Side-chain swaps in a minibinder for ribonuclease H

The target is a Lactobacillaceae ribonuclease H, an enzyme that cleaves the RNA strand of RNA–DNA hybrids. The site is mostly helices and loops, with arginines, aromatic rings and exposed backbone.

Target sequence: MAQKYYAVRKGKKPGIYRTWPETQNQVSGFSGAQYKSFATAAEANAFMKGQTAVKPTTKRRQATQPTTSPADADITVYTDGGSRNTGNVAGGHVRAEDKAAWAYRIELPDRVEKGSDGEFGATNNRMEIMAFQNALQHLVDLGVTDQKICFVLDSRYVLNAVTQGWLAGWKRRGWKRSAGPLANAELWQEVDRLLPQFAHLSYQWTKGHATNQGNVFVDHLLNETMDRMSGGSQTQMKAPVTPQTKATTTPKHGQTTAQSVADLSRSLQDFPFLDN

Starting binder: DIKARIRALKKQLKDLKAEMKEAPKKYKRAVALGGGEGARAAFKAPNFMTELQQMIQGFEDMLKEAEAELAAQ

Backbone model:
Amino acid sequence: MAQKYYAVRKGKKPGIYRTWPETQNQVSGFSGAQYKSFATAAEANAFMKGQTAVKPTTKRRQATQPTTSPADADITVYTDGGSRNTGNVAGGHVRAEDKAAWAYRIELPDRVEKGSDGEFGATNNRMEIMAFQNALQHLVDLGVTDQKICFVLDSRYVLNAVTQGWLAGWKRRGWKRSAGPLANAELWQEVDRLLPQFAHLSYQWTKGHATNQGNVFVDHLLNETMDRMSGGSQTQMKAPVTPQTKATTTPKHGQTTAQSVADLSRSLQDFPFLDN
Amino acid sequence: DIKARIRALKKQLKDLKAEMKEAPKKYKRAVALGGGEGARAAFKAPNFMTELQQMIQGFEDMLKEAEAELAAQ
Repeated sequence: MAQKYYAVRKGKKPGIYRTWPETQNQVSGFSGAQYKSFATAAEANAFMKGQTAVKPTTKRRQATQPTTSPADADITVYTDGGSRNTGNVAGGHVRAEDKAAWAYRIELPDRVEKGSDGEFGATNNRMEIMAFQNALQHLVDLGVTDQKICFVLDSRYVLNAVTQGWLAGWKRRGWKRSAGPLANAELWQEVDRLLPQFAHLSYQWTKGHATNQGNVFVDHLLNETMDRMSGGSQTQMKAPVTPQTKATTTPKHGQTTAQSVADLSRSLQDFPFLDN
Repeated sequence: DIKARIRALKKQLKDLKAEMKEAPKKYKRAVALGGGEGARAAFKAPNFMTELQQMIQGFEDMLKEAEAELAAQ
């Protein structure tokens, strides 16, 4: 479990918190909240003092971490998807019992709205598309499609699909790749139906480990969703090829990491293209 | 200029394929270091590899269309 330090510079009670629920209590509903997570207490303390890191010399510049401020948009939307793939050692396949979830956070001028849901046996990329599609649908339902809306995405796949002409190309080809079937074609068809309803969409890419209020929120929300997914329900099985392995060898302790790395390497080399 | 677009697409694909080739080494190193970060890296690798593969496929489709457009000119 990663240890996190949540520094709330501006909130109901500024301070450093150790859990997301404590942090959320301080920033939820607080206009102009400023907070960030860190791996160390020293970094969190530096953030509270307006510094990027602890350094004894004077050459250190303050962090240029942006506060949570909207782009030149009326509405800012954060989306994220995640999966807990437990079967990656043997073949890199998503297993039917693996948890996945998506989340969005929509920052309206007067309030914040959120959404999340889970799916067993789904890929990370499927969840990234689901988050985007469900955020689009919710914005349509809210009746705000004529406003300036900025999506902050950390999925290069989704970003490229909607900004690099892939979506239009898939549509021209009847929702398939030039060289075969299109994964998640049904979701992309819904995105295509929704996008023309918006008058002023823009997109901002954020690197996967960059942290800001919205990315921290949706990452936490999707993990809460996966934590609530009890093992009692079966998702509809994808039809994965189940490898028949003959070797059931208990590795020696001193070789476990080397064996895990070898298994991961073979899995990545033979990675089956596209589980949904 | 269609030729410039083709060059840009080829560079993007070259960079993505290089990233795809390096990804197993990156995750092997993270796993070998152990601890929570090593376990996290092992769980993240298939998702990352799937995203890279789908991006490569998306840019391959665009390149194929651009090359066909050039050939039709």

All structures and binding changes here are computed, not measured. Each mutant is made from the best design so far, called the template. Swaps are always in the 73-residue binder, and residues numbered higher belong to the target.

1. Binder A32, in helix 1, grazes target V261. In helix 2, M49 rests on L268, while D61 forms salt bridges with R173 and R177 and hydrogen-bonds to S178. How do A32Y, M49Y and D61Y together look for binding? Prediction: very poor, and the template stays. The mutant cannot be placed confidently. Losing the acid beside the arginines may contribute, but the swaps cannot be judged separately.

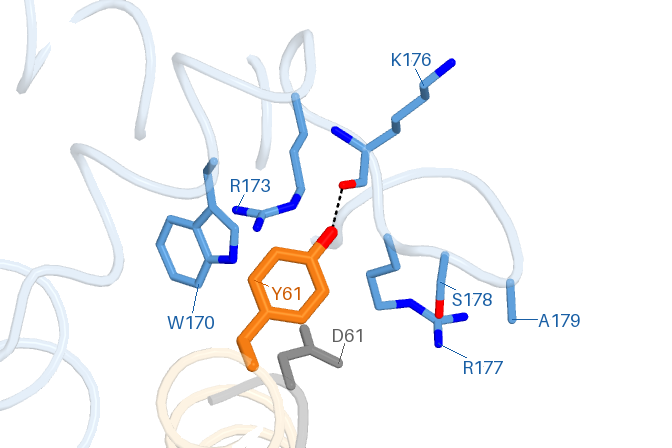
D61Y near target R173, R177 and S178, with the old side chain gray, the new one orange and target residues blue. In every panel, a dashed line is a polar contact in that particular model; the text follows the consensus of the predictions, so the two can differ.

2. K44, in helix 2, brushes target H209. How should K44H rank against the template? Prediction: about level, so lysine stays. The histidine finds no steady partner, suggesting that the light contact contributes little here.

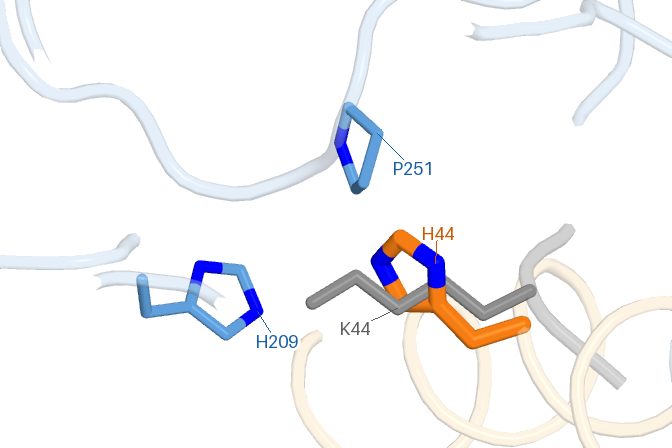
K44H with target H209 and P251.

3. M62, in helix 2, lies against target G165 and W166. Is modelled binding increased, decreased or unchanged by M62Y? Prediction: decreased, and the template stays. No reliable pose emerges, though a bulky, rigid ring may fit beside the tryptophan less easily than flexible methionine.

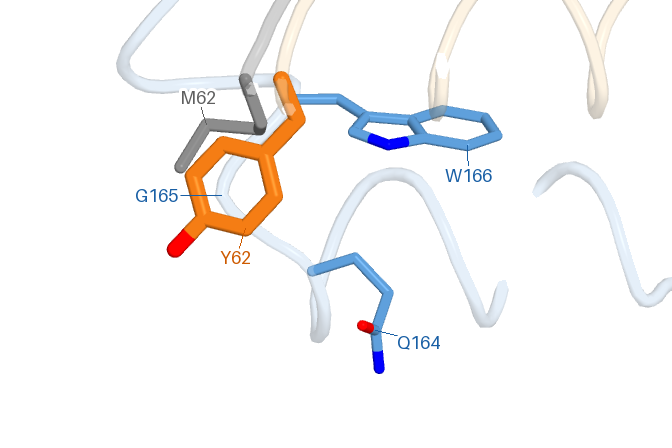
M62Y with target Q164, G165 and W166.

4. Q57, in helix 2, leans on target R177. What is the net effect of Q57Y? Prediction: a large gain in binding, making this mutant the template. Y57 also meets R177. The pose shifts, D61 adds packing against R173, and Q54 loses its hydrogen bond to N125. A ring may offer arginine a broader surface, although the contacts alone do not explain so large a gain.

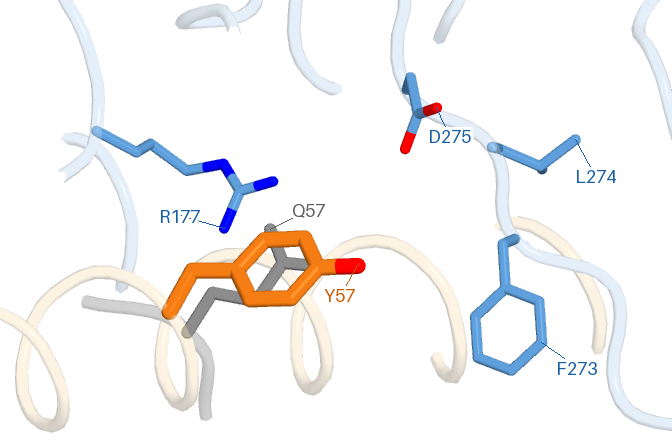
Q57Y with target R177, F273 and L274.

5. Along helix 2, Y57 touches target R177, D61 engages R173, R177 and S178, and M62 covers G165 and W166. True or false: combining Y57E, D61E and M62V weakens computed binding? Prediction: true, so the template stays. In a shifted pose, E57 pairs with R177, E61 keeps the aspartate's partners, and V62 reaches only W166. The new salt bridge apparently cannot offset the other changes, which include losing the ring.

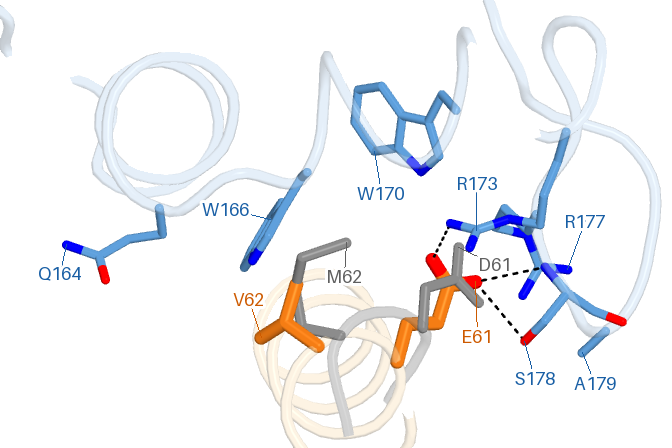
D61E and M62V with target W166, R173, R177 and S178.

6. In helix 2, N47 hydrogen-bonds to target S83 and touches N124, while M55 sits against R156 and W166. Briefly, what is expected of N47Y with M55Q? Prediction: greatly diminished binding, and neither swap is kept. Y47 bonds to S83 and the N85 backbone, and Q55 adds a bond to N160, but the binder moves and its E19 loses a salt bridge to R156. Bulk at 47 or polarity at 55 may cost more than the new bonds return.

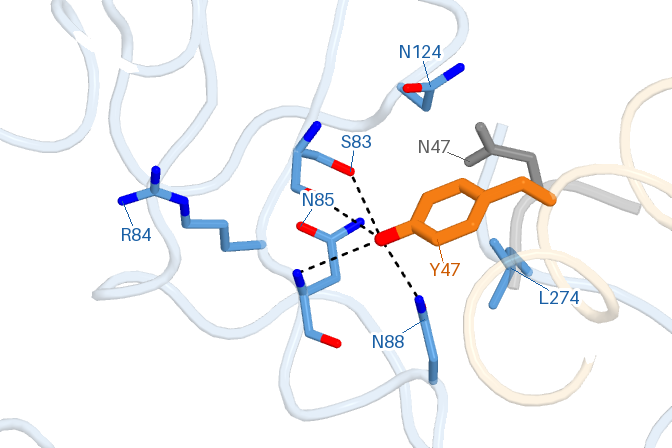
N47Y with target S83, N85 and N124.

7. F59, in helix 2, contacts target N160, Q164 and W166. Nearby, D61 pairs with R173 and M62 touches W166. How do F59M, D61V and M62Q look for binding? Prediction: it deteriorates sharply, and the template stays. There is no dependable pose to inspect. Removing the charge at 61 and making 62 polar are plausible causes, but neither is isolated.

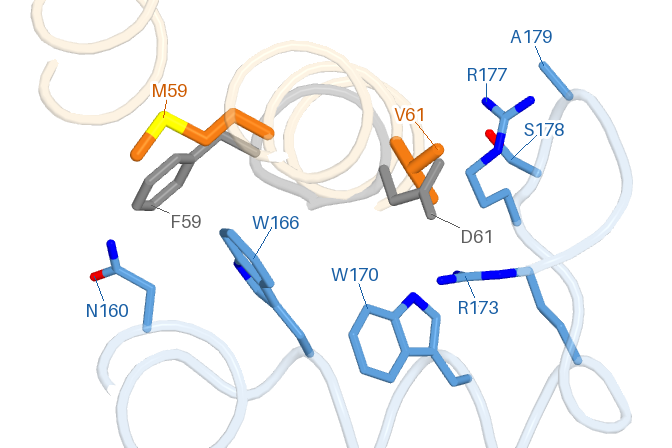
D61V and F59M laid onto the earlier design's pose, with target N160, W166, R173 and R177.

8. G58, in helix 2, only skims target W166, while M62 packs against it and G165. Where should G58L with M62V rank? Prediction: far below the template, which stays. L58 reaches Y157, W166 and R177, and V62 loses G165. As the pose shifts, binder N47, E51 and Q54 lose contacts with N124, R156 and Y157, respectively. Leucine may act as a wedge where glycine leaves room, though valine could share the blame.

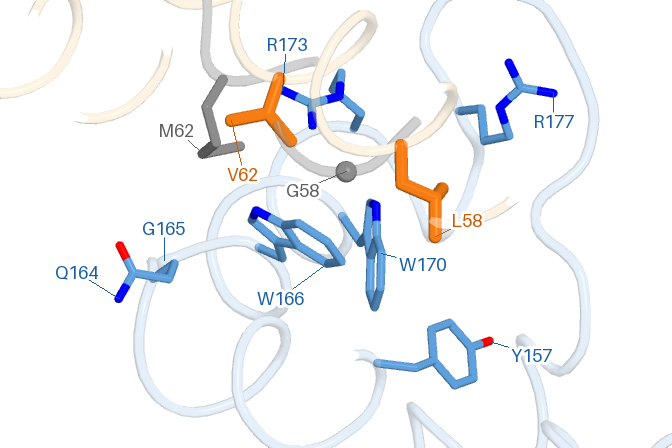
G58L and M62V with target Y157, G165, W166 and R177.

9. In helix 2, A42 lightly touches target L264, M55 meets R156 and W166, and Y57 rests on R177. Do A42L, M55A and Y57K leave modelled binding increased, decreased or unchanged? Prediction: greatly decreased, so none is kept. The mutant's placement is uncertain. Alanine probably gives up packing, and lysine would put a positive charge beside an arginine.

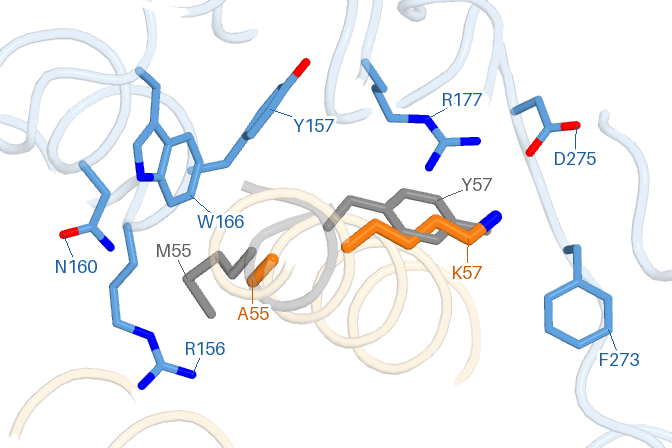
M55A and Y57K laid onto the earlier design's pose, with target R156, W166 and R177.

10. P46, in helix 2, has no steady partner in the template, while F59 lies on target N160, Q164 and W166. What is the net effect of P46Y with F59V? Prediction: a gain in binding, and both swaps enter the template. In a shifted pose, Y46 packs against S267 and F271 and hydrogen-bonds to D270 and the G92 backbone. V59 hardly reaches W166. The tyrosine's new contacts plausibly outweigh the lost packing, though neither swap is tested alone.

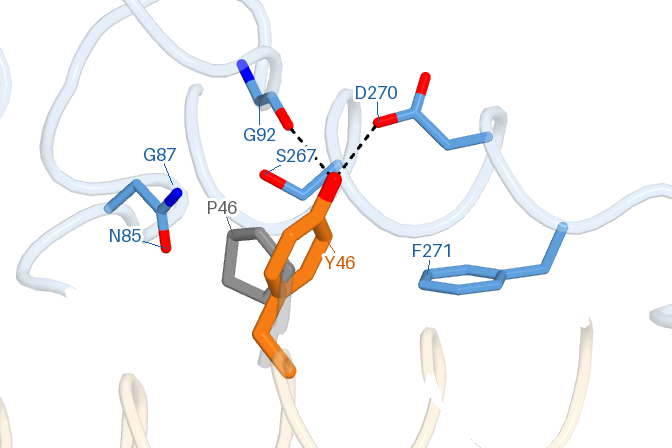
P46Y with target G92, S267, D270 and F271.

11. P24, in helix 1, touches target L268 and L274. In helix 2, F43 lies along R84, N85 and T86, while T50 touches F271 and bonds through its own backbone to N125. True or false: P24K, F43R and T50E together weaken computed binding? Prediction: false, it strengthens, and this becomes the template. The pose adjusts, K24 meets F273, and R43 bonds to the N85 backbone. E50 adds hydrogen bonds to T123 and the backbone of N124 and N125. Carboxylates suit hydroxyl and backbone NH donors, which may explain part of the joint gain.

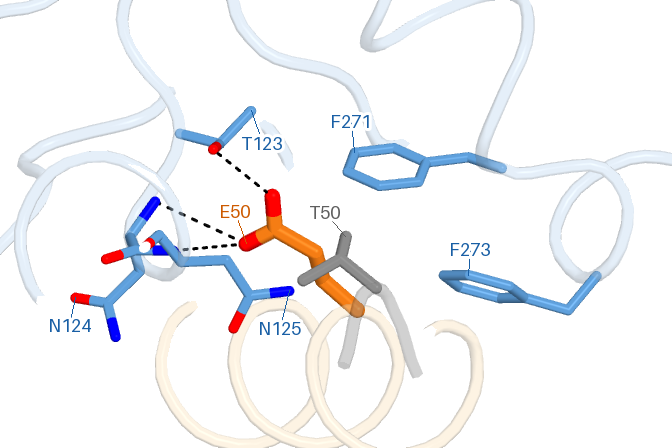
T50E with target T123, N124, N125 and F271.

12. E50 holds target T123 through N125, and its helix 2 neighbour E51 bonds to the backbone of R156 and Y157. In short, what should E50N with E51D do? Prediction: diminish binding, so both glutamates stay. N50 loses the side-chain hydrogen bonds, while D51 trades the R156 backbone bond for a salt bridge. Shorter reach at either position, or lost charge at 50, may be responsible.

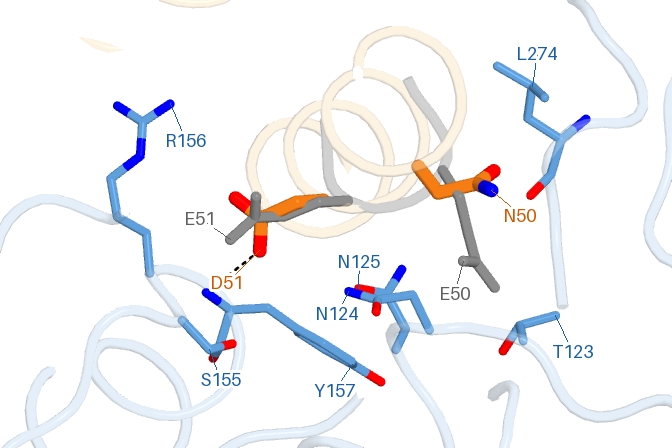
E50N and E51D with target T123, N125, R156 and Y157.

13. In helix 1, R5 grazes target R60, and Y27 contacts G87 and N88. In helix 2, D61 still engages R173, R177 and S178. How do R5Q, Y27A and D61H look for binding? Prediction: very poor, leaving the template as it is. Without a trustworthy pose the cause is uncertain, but losing the ring or the acid seems likelier than losing the faint contact at 5.

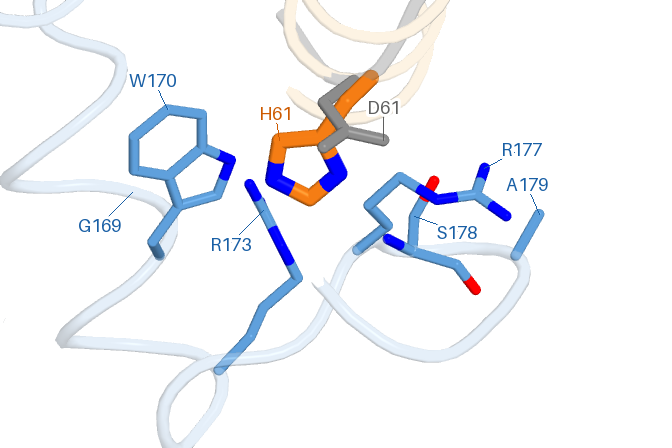
D61H laid onto the earlier design's pose, with target R173, R177 and S178.

14. E19, in helix 1, forms a salt bridge with target R156, as D61 does with R173. How should E19G with D61S rank? Prediction: far below the template, which stays. G19 has no stable contact, S61 keeps only a hydrogen bond to S178, and the shifted binder loses packing on F271 and F273. This suggests that at least one of the acids helps position the binder.

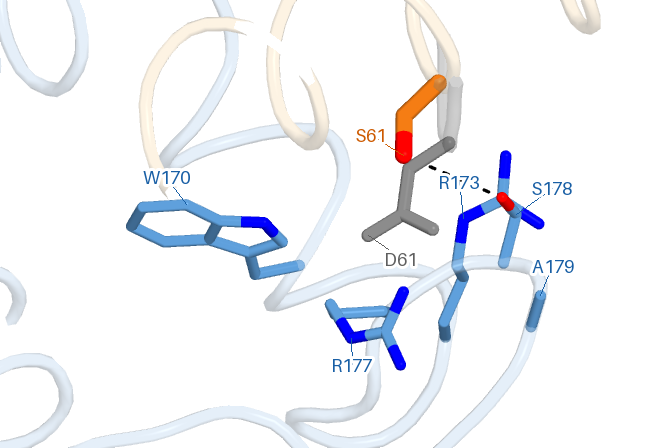
D61S with target R173, R177 and S178.

15. A42, in helix 2, now sits against target N88. Is modelled binding increased, decreased or unchanged by A42S? Prediction: essentially unchanged, so alanine stays. Serine keeps the same contact, suggesting that either small side chain fits.

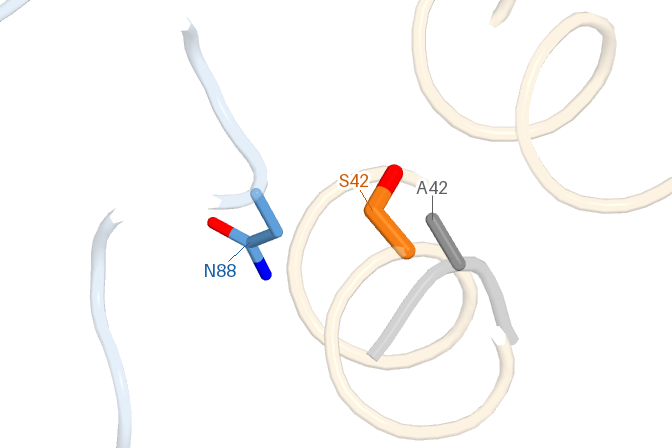
A42S with target N88.

16. Q12 in helix 1 and A68 in helix 2 lack steady partners, while F48 in helix 2 just reaches target R156. What is the net effect of Q12E, F48K and A68K? Prediction: no appreciable change in binding, and the template stays. E12 brushes N160, K68 remains free, and K48 brings a like charge near R156. These positions may be too peripheral to matter much.

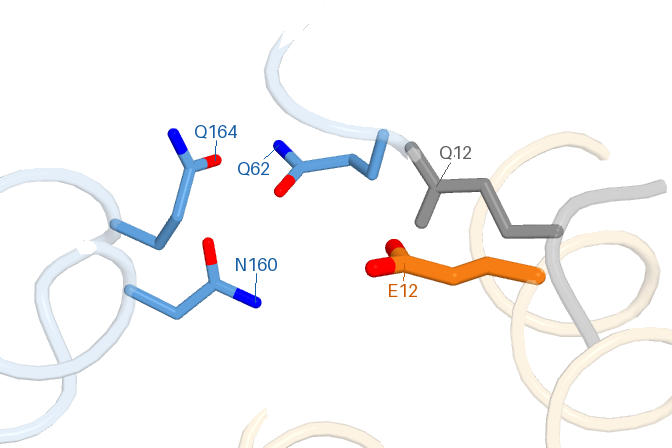
Q12E with target Q62, N160 and Q164.

The best design is mutant 11, which carries P24K, F43R, P46Y, T50E, Q57Y and F59V. Its modelled interface is confident, and it is predicted to bind far better than the start.

Final binder: DIKARIRALKKQLKDLKAEMKEAKKKYKRAVALGGGEGARAARKAYNFMEELQQMIYGVEDMLKEAEAELAAQ

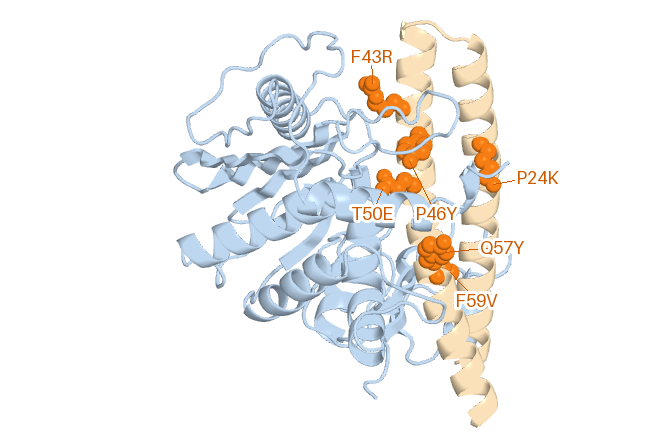
The whole final complex, with the target pale blue, the binder pale orange and side chains that differ from the start as orange spheres.

The predictions favor an interface carried mainly by helix 2. The clearest preference is tyrosine at 57, against target R177. They also favor tyrosine at 46, between G92 and F271, and glutamate at 50, facing T123 through N125, although both arrive with other swaps, as do K24 and R43. The best design keeps acids at 19, 61 and 65 opposite target arginines, N47 and E51 for hydrogen bonds, and flexible methionines at 55 and 62 against W166.

The predictions argue against tyrosine at 62 and, on the evidence of combined swaps only, against removing the acid at 61, shortening 50 and 51, or adding bulk at 47 or 58. A new contact is best judged alongside the ones it displaces.